Side-chain changes in an antibody Fv against a bacterial acyl carrier protein

The target was a bacterial acyl carrier protein, a small, acidic protein of the kind that carries growing acyl chains between enzymes. The site lay across its helices and a connecting loop, where a hydrophobic patch was bordered by glutamates.

Target sequence: MELEKLKEIIARELQHVKKEEITEDSRFVEDLNADSLDIVQIIMGIEEEFGIEIPEEASFQIKTVGEAHKAILKALGK

Starting antibody Fv: VH: QVQLVQSGAEVKKPGSSVKVSCKASGYDFLIYNYEWVRQAPGQGLEWMGIIRPVRGTIDYNQRFKGRVTITADESTSTAYMELSSLRSEDTAVYYCARAGFLGRTYLDLWGQGTLVTVSS VL: DIVMTQTPLSLSVTPGQPASISCRSSQSLVNSIGKNALHWYLQKPGQSPQLLIYEASNRASGVPDRFSGSGSGTDFTLKISRVEAEDVGVYYCMQGLESPATFGQGTKLEIK

The predicted pose of the binder on its target:
Amino acid sequence: MELEKLKEIIARELQHVKKEEITEDSRFVEDLNADSLDIVQIIMGIEEEFGIEIPEEASFQIKTVGEAHKAILKALGK
Amino acid sequence: QVQLVQSGAEVKKPGSSVKVSCKASGYDFLIYNYEWVRQAPGQGLEWMGIIRPVRGTIDYNQRFKGRVTITADESTSTAYMELSSLRSEDTAVYYCARAGFLGRTYLDLWGQGTLVTVSS
Amino acid sequence: DIVMTQTPLSLSVTPGQPASISCRSSQSLVNSIGKNALHWYLQKPGQSPQLLIYEASNRASGVPDRFSGSGSGTDFTLKISRVEAEDVGVYYCMQGLESPATFGQGTKLEIK
């Protein structure tokens, strides 16, 4: 559920990317062509969607969709 | 180094304007918000306004409505605050500050301050 | 505007002794995700303010653990477990919940 919502957010912020193409191994920069502003906008979308705050240091260490998924689950207490 | 460097001190006459610059270095300028805070001699801190590059919004303290203009130049990583129709009561140190990552509301990086003196 | 009230406005402390500063807001500072938008700053003599505590209780990077923040809603406290000479200056609380952001009047800490 969280992963599917995450993929929706990514596809919304990266209009050249289709949700179906995204996997947990997808790298934001290298595979999805996100720049630093795109990544920030994705993280802001995540925080808004899930009502959470991802720590700044954790946010800078997120490089893959799977890492973002883990950060969401941790912030939700799961 | 991660820093905010402000323009130098200014002496201004009543009725004129001042524009203070705040140059960011050592980090990605666009992913933070920038706030302006002033401090009159011997007084506390007074919030003036915020520019939010990611959201594309600006808010001003109503106390200054019509006299304060906050802008940013992304190509030079520089925020600006312009205060018009200066009065002697505007004599203060003007600070720029960076709000925390992702629009957090705490101010985790401050410029060195710019003294603006308004006198005849 | 949210009014921030600090007490005391001045504090004189013997080195090694604790200090406590109170900040009260005119309305709750809890935001939509359950965090308190209340932050503490220290302005050392001749310097810019520096962040000490964010979101009521989190120490900023590089801040010694003798500083702690507590409270929720409208009542907040900054504590220094053992005051040192380098702690002198003016302490401000700030709310970041609503525009305009507002500061307390400041608490001047001196060493006696």

The patch included target Leu37, Val40, Ile43, Met44 and Phe60, with Ser36 at one edge and Glu47, Glu48, Glu53 and Glu56 supplying negative charge. Binder residues are labelled heavy or light, and numbering runs sequentially along each chain, without an antibody scheme. Nothing was measured at the bench: all structures were predicted, and all outcomes were computed from them. Each mutant was built on, and compared with, the best design up to that point, called the baseline.

Mutant 1. Heavy Leu30Lys in CDR-H1 was paired with heavy Asp108Glu in CDR-H3. The leucine had made no consistent contact with the target, and the aspartate had sat near the like charge of target Glu56. Predicted affinity rose, and the pair entered the baseline. Heavy Lys30 hydrogen-bonded to target Ser36, heavy Ile31 gained packing against that serine, and heavy Val54 settled against target Leu37 and Val40. Heavy Glu108 remained close to target Glu56. The lysine offered the more obvious explanation, but this mutant could not separate the changes.

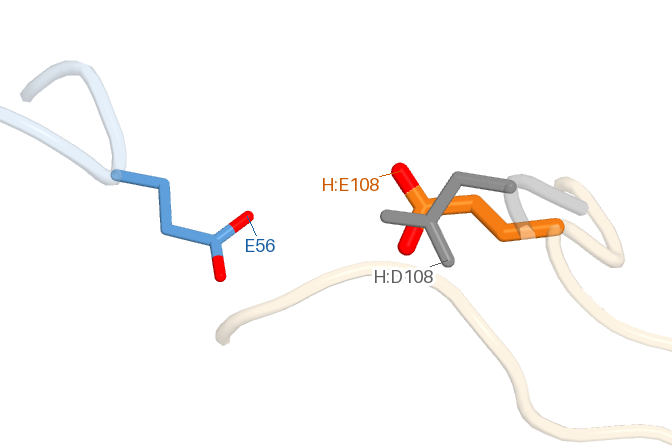
Heavy Asp108Glu is shown beside target Glu56, with the old side chain gray, the new one orange and the target residue blue. These views use one predicted model apiece and draw its polar contacts as dashes; the text follows the consensus of the predictions, so the two can differ.

Mutant 2. Heavy Val54Tyr put an aromatic ring in CDR-H2, where valine had rested against target Leu37, Val40 and Met44 and made a backbone hydrogen bond to target Gln41. The change was expected to hurt, so valine stayed. Tyrosine still reached target Val40 and Met44 but lost Leu37 and the hydrogen bond, and light Lys35 came away from target Glu53. The ring was probably too large to let the loop sit closely against the helix.

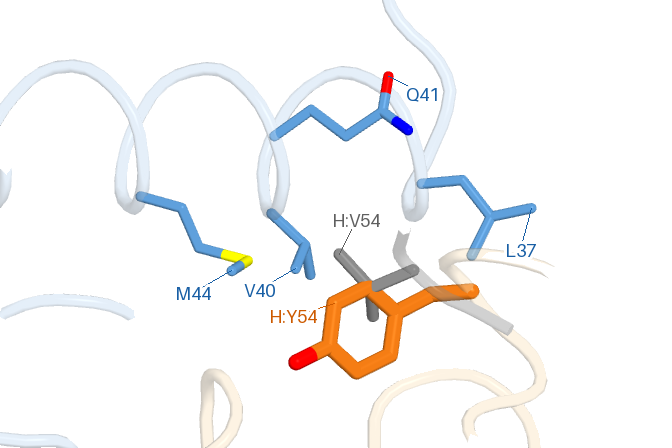
Heavy Val54Tyr is shown with target Leu37, Val40, Gln41 and Met44.

Mutant 3. Heavy Pro53Ala and heavy Arg55His were made together in CDR-H2. The proline had no lasting target contact, while the arginine had lain against target Met44 and formed a salt bridge with target Glu48. Predicted affinity was lower, and neither change was kept. Alanine also made no lasting contact, and histidine retained the methionine packing without the salt bridge. Losing the charge or reach of arginine may have mattered, but so may losing proline, which can hold a loop in shape without touching the target.

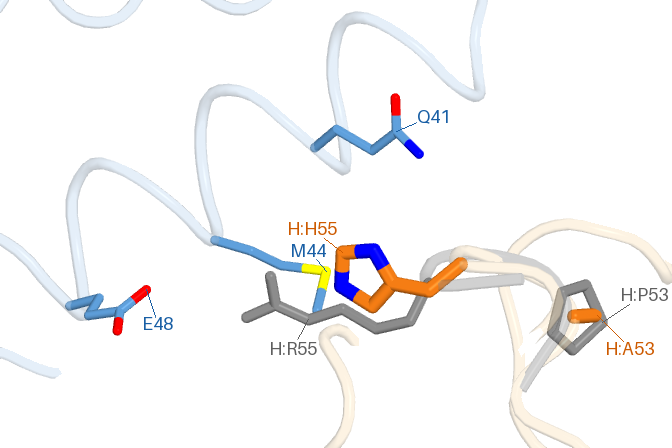
Heavy Arg55His and Pro53Ala are shown with target Gln41, Met44 and Glu48.

Mutant 4. Heavy Lys30Phe replaced the lysine that had hydrogen-bonded to target Ser36. Predicted affinity fell sharply, and the baseline stood. The complex could not be modelled with confidence, so there were no new contacts to interpret. A plausible reading was that a bulky ring, lacking both the charge and the hydrogen-bond donor of lysine, suited this polar edge poorly.

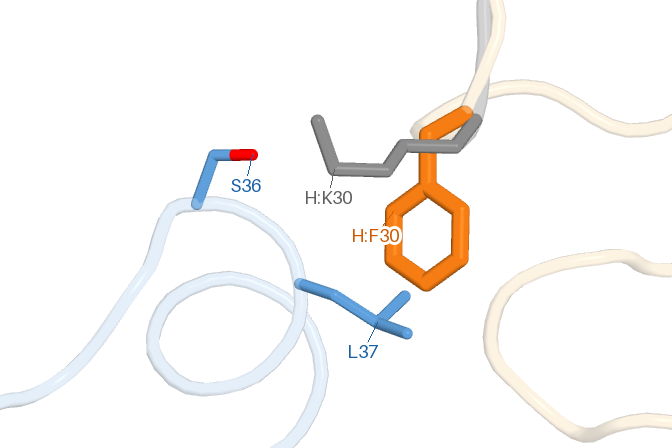
Heavy Lys30Phe, overlaid on the baseline pose, is shown with target Ser36 and Leu37.

Mutant 5. Heavy Ile31Trp enlarged a CDR-H1 residue that had packed against target Ser36 and Val40. This mutant had lower predicted affinity and was set aside. Tryptophan kept those contacts and reached target Ile39, and new packing appeared elsewhere, including heavy Tyr32 against target Glu56. However, heavy Asp28 lost its hydrogen bond to target Ser36, and heavy Val54 lost its backbone bond to target Gln41 and its packing with Met44. The indole seemed to shift the interface, trading well-placed interactions for less useful ones.

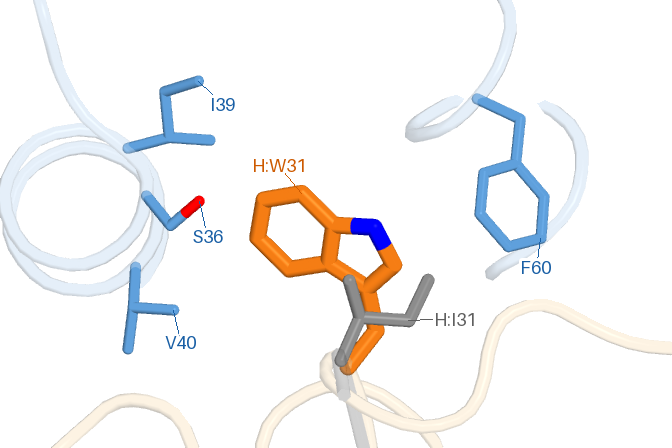
Heavy Ile31Trp is shown with target Ser36, Ile39, Val40 and Phe60, with the earlier binder overlaid on the new pose.

Mutant 6. Heavy Tyr32Leu altered a CDR-H1 residue that had only grazed target Glu56 and Phe60 in the baseline. The change was expected to hurt badly, and tyrosine was retained. No reliable arrangement of the complex emerged, and the faint baseline contacts did not explain so large an effect. The ring may have supported neighbouring loops, or its hydroxyl may have mattered, since this tyrosine had hydrogen-bonded to target Glu56 in the starting design.

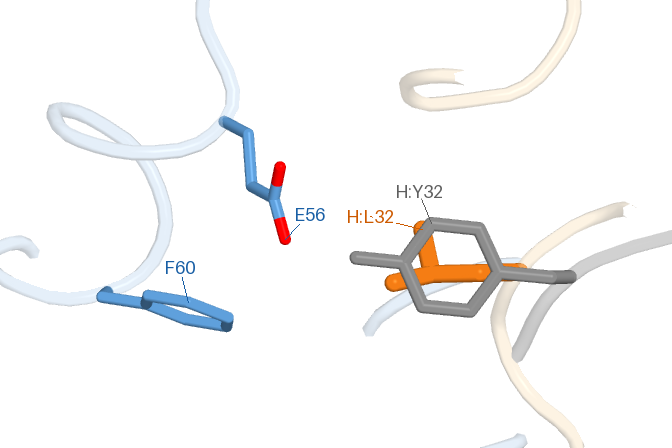
Heavy Tyr32Leu is shown with target Glu56 and Phe60.

Mutant 7. Light Glu55Asn removed a negative charge in CDR-L2 that had sat close to target Glu53. Predicted affinity was far lower, so the glutamate remained. The binder could not be placed confidently on the target. Relieving repulsion would ordinarily be favorable, and the contacts left this result unexplained. Perhaps the glutamate helped organize the antibody's own loops.

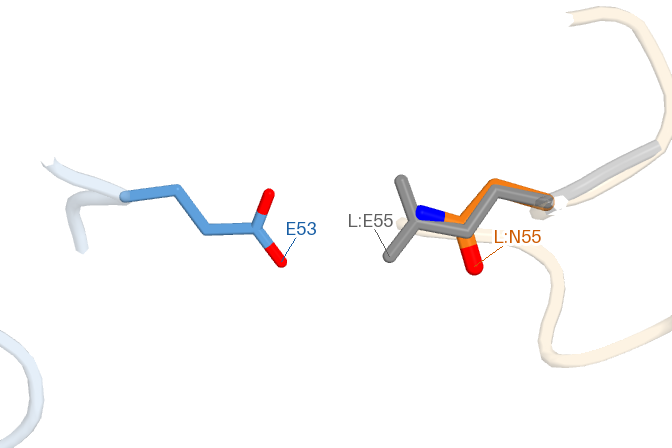
Light Glu55Asn, overlaid on the baseline pose, is shown with target Glu53.

Mutant 8. Heavy Lys30Ser put a short polar side chain in place of the lysine bonded to target Ser36. Predicted affinity fell, and lysine was kept. Serine made no consistent target contact, and heavy Ile31 lost its packing against target Ser36. Taken with the phenylalanine mutant, this suggested that neither bulk nor polarity alone was enough, and that the position benefited from lysine's long reach, its positive charge, or both.

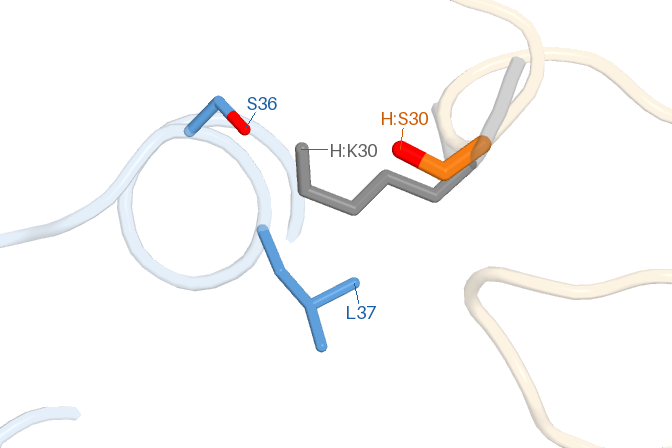
Heavy Lys30Ser is shown with target Ser36 and Leu37.

Mutant 9. Heavy Asp28Thr changed another CDR-H1 residue that had hydrogen-bonded to target Ser36. With predicted affinity lower, the baseline was left as it was. Threonine did not engage the target steadily, and the bond from heavy Lys30 to target Ser36 disappeared too. The aspartate and lysine therefore appeared to act as a small polar network, with the carboxylate perhaps helping to position the lysine.

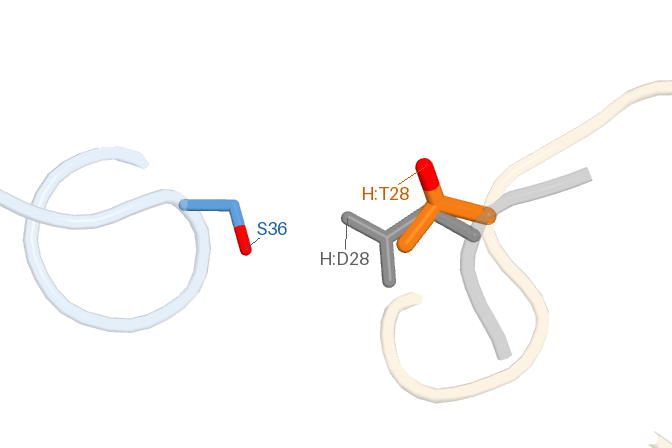
Heavy Asp28Thr is shown with target Ser36.

Mutant 10. Heavy Phe101Tyr added a hydroxyl to the CDR-H3 ring that had nestled among target Val40, Glu56, Ser59 and Phe60. The change was expected to help and was carried forward. Tyrosine packed against the same residues, so the contacts did not reveal the reason. Its hydroxyl may have suited the partly polar surroundings while the ring preserved the hydrophobic fit.

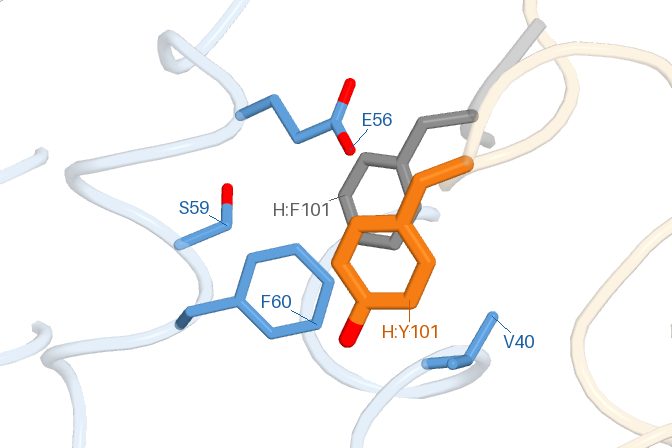
Heavy Phe101Tyr is shown with target Val40, Glu56, Ser59 and Phe60.

Mutant 11. Heavy Arg55Met substituted a long, neutral side chain for the arginine that had packed against target Met44 and paired with target Glu48. Predicted affinity was about the same, and the baseline kept arginine. Methionine formed no salt bridge and only brushed target Met44, which also lost its packing with heavy Val54. The salt bridge thus seemed to contribute little, as is common when such pairs are exposed to water, and its loss alone was unlikely to explain mutant 3.

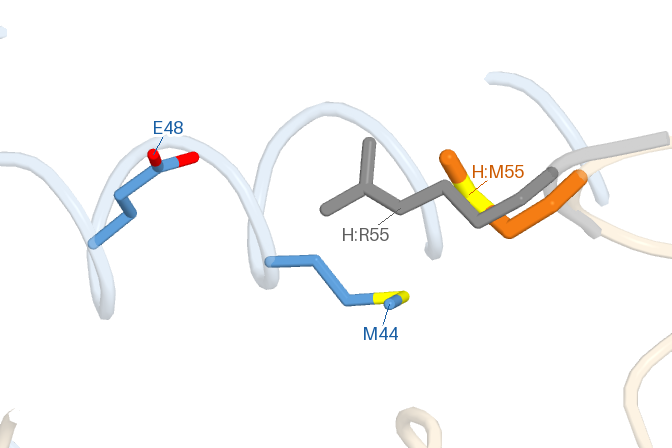
Heavy Arg55Met is shown with target Met44 and Glu48.

Mutant 12. Heavy Leu102Phe in CDR-H3 was combined with light Glu55Asp. The leucine had lain against target Val40, Ile43 and Met44, and the glutamate had been near target Glu53. Predicted affinity fell steeply, and both changes were dropped. The modelled complex was too uncertain to read. Phenylalanine may have crowded the helix, but light position 55 had already proved sensitive, so either change could have been responsible.

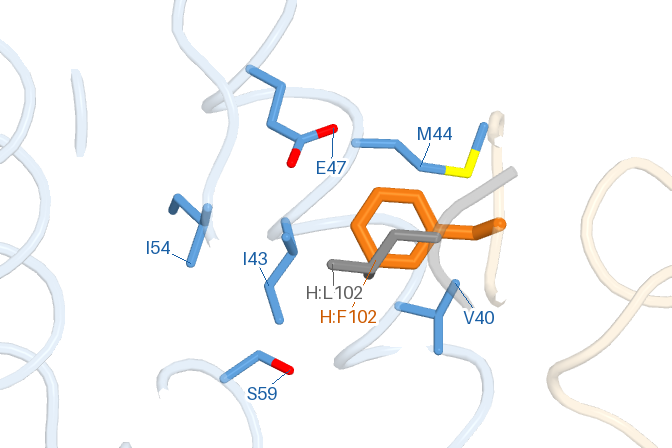
Heavy Leu102Phe is shown with target Val40, Ile43, Met44, Glu47, Ile54 and Ser59.

Mutant 13. Heavy Leu102Ala shortened that same leucine, which had contacted target Val40, Ile43 and Met44, to a methyl group. Predicted affinity was higher, making this the new baseline. Alanine only skimmed those residues and target Glu47, but heavy Ile31 now packed against target Phe60 and heavy Tyr32 hydrogen-bonded to target Glu56, as they had at the start. Removing bulk probably let the surrounding residues seat better, outweighing the local loss of packing.

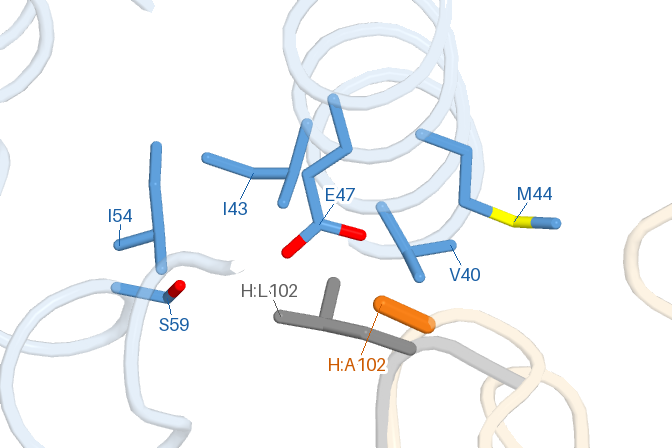
Heavy Leu102Ala is shown with target Val40, Ile43, Met44, Glu47, Ile54 and Ser59.

Mutant 14. Heavy Ala102Ile introduced a branched side chain where alanine had lightly touched target Val40, Ile43, Met44 and Glu47. A large fall in predicted affinity followed, and alanine stayed. Isoleucine packed against target Val40, Ile43 and Met44 just as leucine had, so the contacts alone did not account for the result. Space was probably tight here, and branching next to the backbone may have added strain.

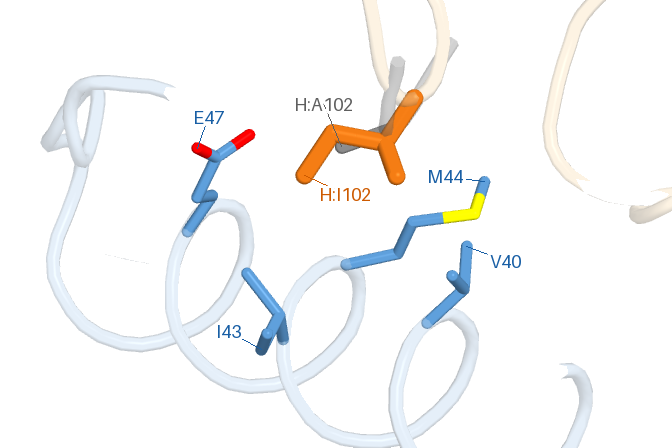
Heavy Ala102Ile is shown with target Val40, Ile43, Met44 and Glu47.

Mutant 15. Heavy Asp28His placed an imidazole where aspartate had hydrogen-bonded to target Ser36. It was expected to hurt and was not adopted. Histidine made only glancing contact with the serine, and heavy Lys30 again lost its hydrogen bond. That threonine and histidine disturbed the same network strengthened the inference that it depended on a compact, negatively charged side chain.

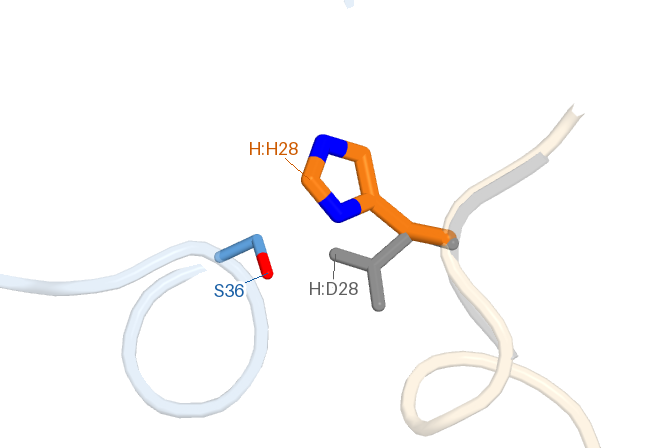
Heavy Asp28His is shown with target Ser36.

Mutant 16. Heavy Gly103Leu added a side chain at a CDR-H3 position that had scarcely reached target Met44. Predicted affinity hardly moved, so glycine remained. Leucine packed against target Met44 and Glu48, while heavy Arg104 lost its salt bridge to target Glu53. There appeared to be room for a larger residue, but the gain and the loss may have cancelled.

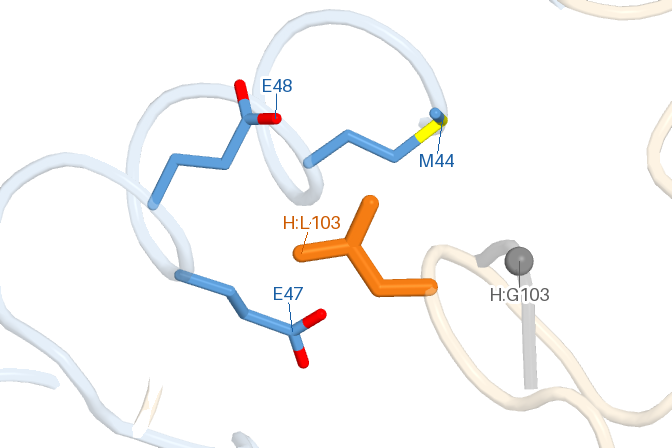
Heavy Gly103Leu is shown with target Met44, Glu47 and Glu48.

Mutant 17. Heavy Val54Asp was made together with heavy Gly103Arg. The valine had packed against target Leu37 and Val40, with a backbone hydrogen bond to target Gln41, and the glycine had grazed target Met44. Predicted affinity was lower, and the pair was not kept. Aspartate made only faint contact with target Leu37, Val40, Gln41 and Met44, while heavy Arg103 and Ala102 packed against that methionine. A carboxylate facing the hydrophobic patch was a likely cost, although neither change was tested alone.

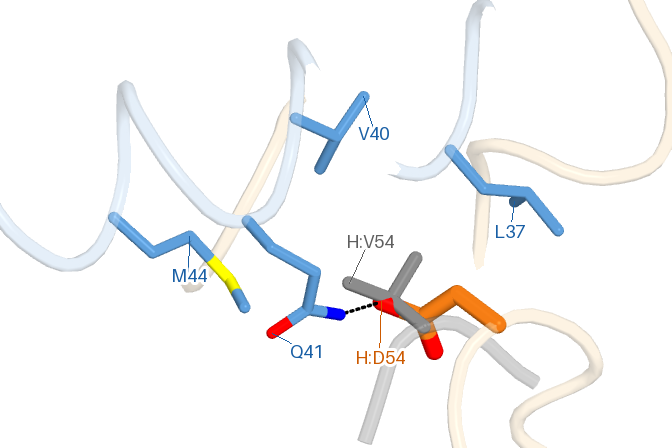
Heavy Val54Asp is shown with target Leu37, Val40, Gln41 and Met44.

The best design overall was mutant 13, which carried heavy Leu30Lys, Phe101Tyr, Leu102Ala and Asp108Glu with an unchanged light chain. Its predicted affinity was far higher than that of the starting Fv, and its interface was modelled with confidence.

Final antibody Fv: VH: QVQLVQSGAEVKKPGSSVKVSCKASGYDFKIYNYEWVRQAPGQGLEWMGIIRPVRGTIDYNQRFKGRVTITADESTSTAYMELSSLRSEDTAVYYCARAGYAGRTYLELWGQGTLVTVSS VL: DIVMTQTPLSLSVTPGQPASISCRSSQSLVNSIGKNALHWYLQKPGQSPQLLIYEASNRASGVPDRFSGSGSGTDFTLKISRVEAEDVGVYYCMQGLESPATFGQGTKLEIK

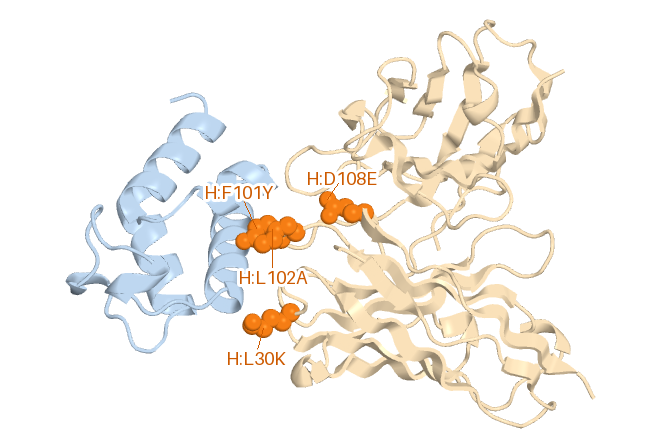
The final complex is shown with the target pale blue, the binder pale orange and the side chains that differ from the start as orange spheres.

Against this target, the predictions favored a closely fitted hydrophobic centre supplied by the heavy chain. Moderately sized aliphatic residues, heavy Ile31 and Val54, together covered target Leu37, Val40 and Phe60. An aromatic ring at heavy 101, preferably tyrosine, lay between the patch and target Glu56 and Ser59, and heavy 102 did best as a small alanine.

Around that centre, the predictions favored heavy Asp28 and Lys30 as partners for target Ser36, and heavy Tyr32 beside target Glu56. Heavy Arg104 formed salt bridges with target Glu47 and Glu53 and bonded to the backbone of target Ile54, while light Ile33 and Lys35 rested on the same target loop, though none of these binder residues was varied. Heavy 55 tolerated methionine and heavy 103 tolerated leucine, and the contribution of heavy Glu108 was never isolated.

The predictions argued against large aromatics at heavy 30, 31 and 54, bulk at heavy 102, and replacing heavy Asp28, Lys30 or Tyr32. Less certainly, they also disfavored an acid at heavy 54. They favored keeping light Glu55 despite its nearness to a like charge, and in general they preferred side chains that preserved their neighbours' interactions over those that simply touched more of the target.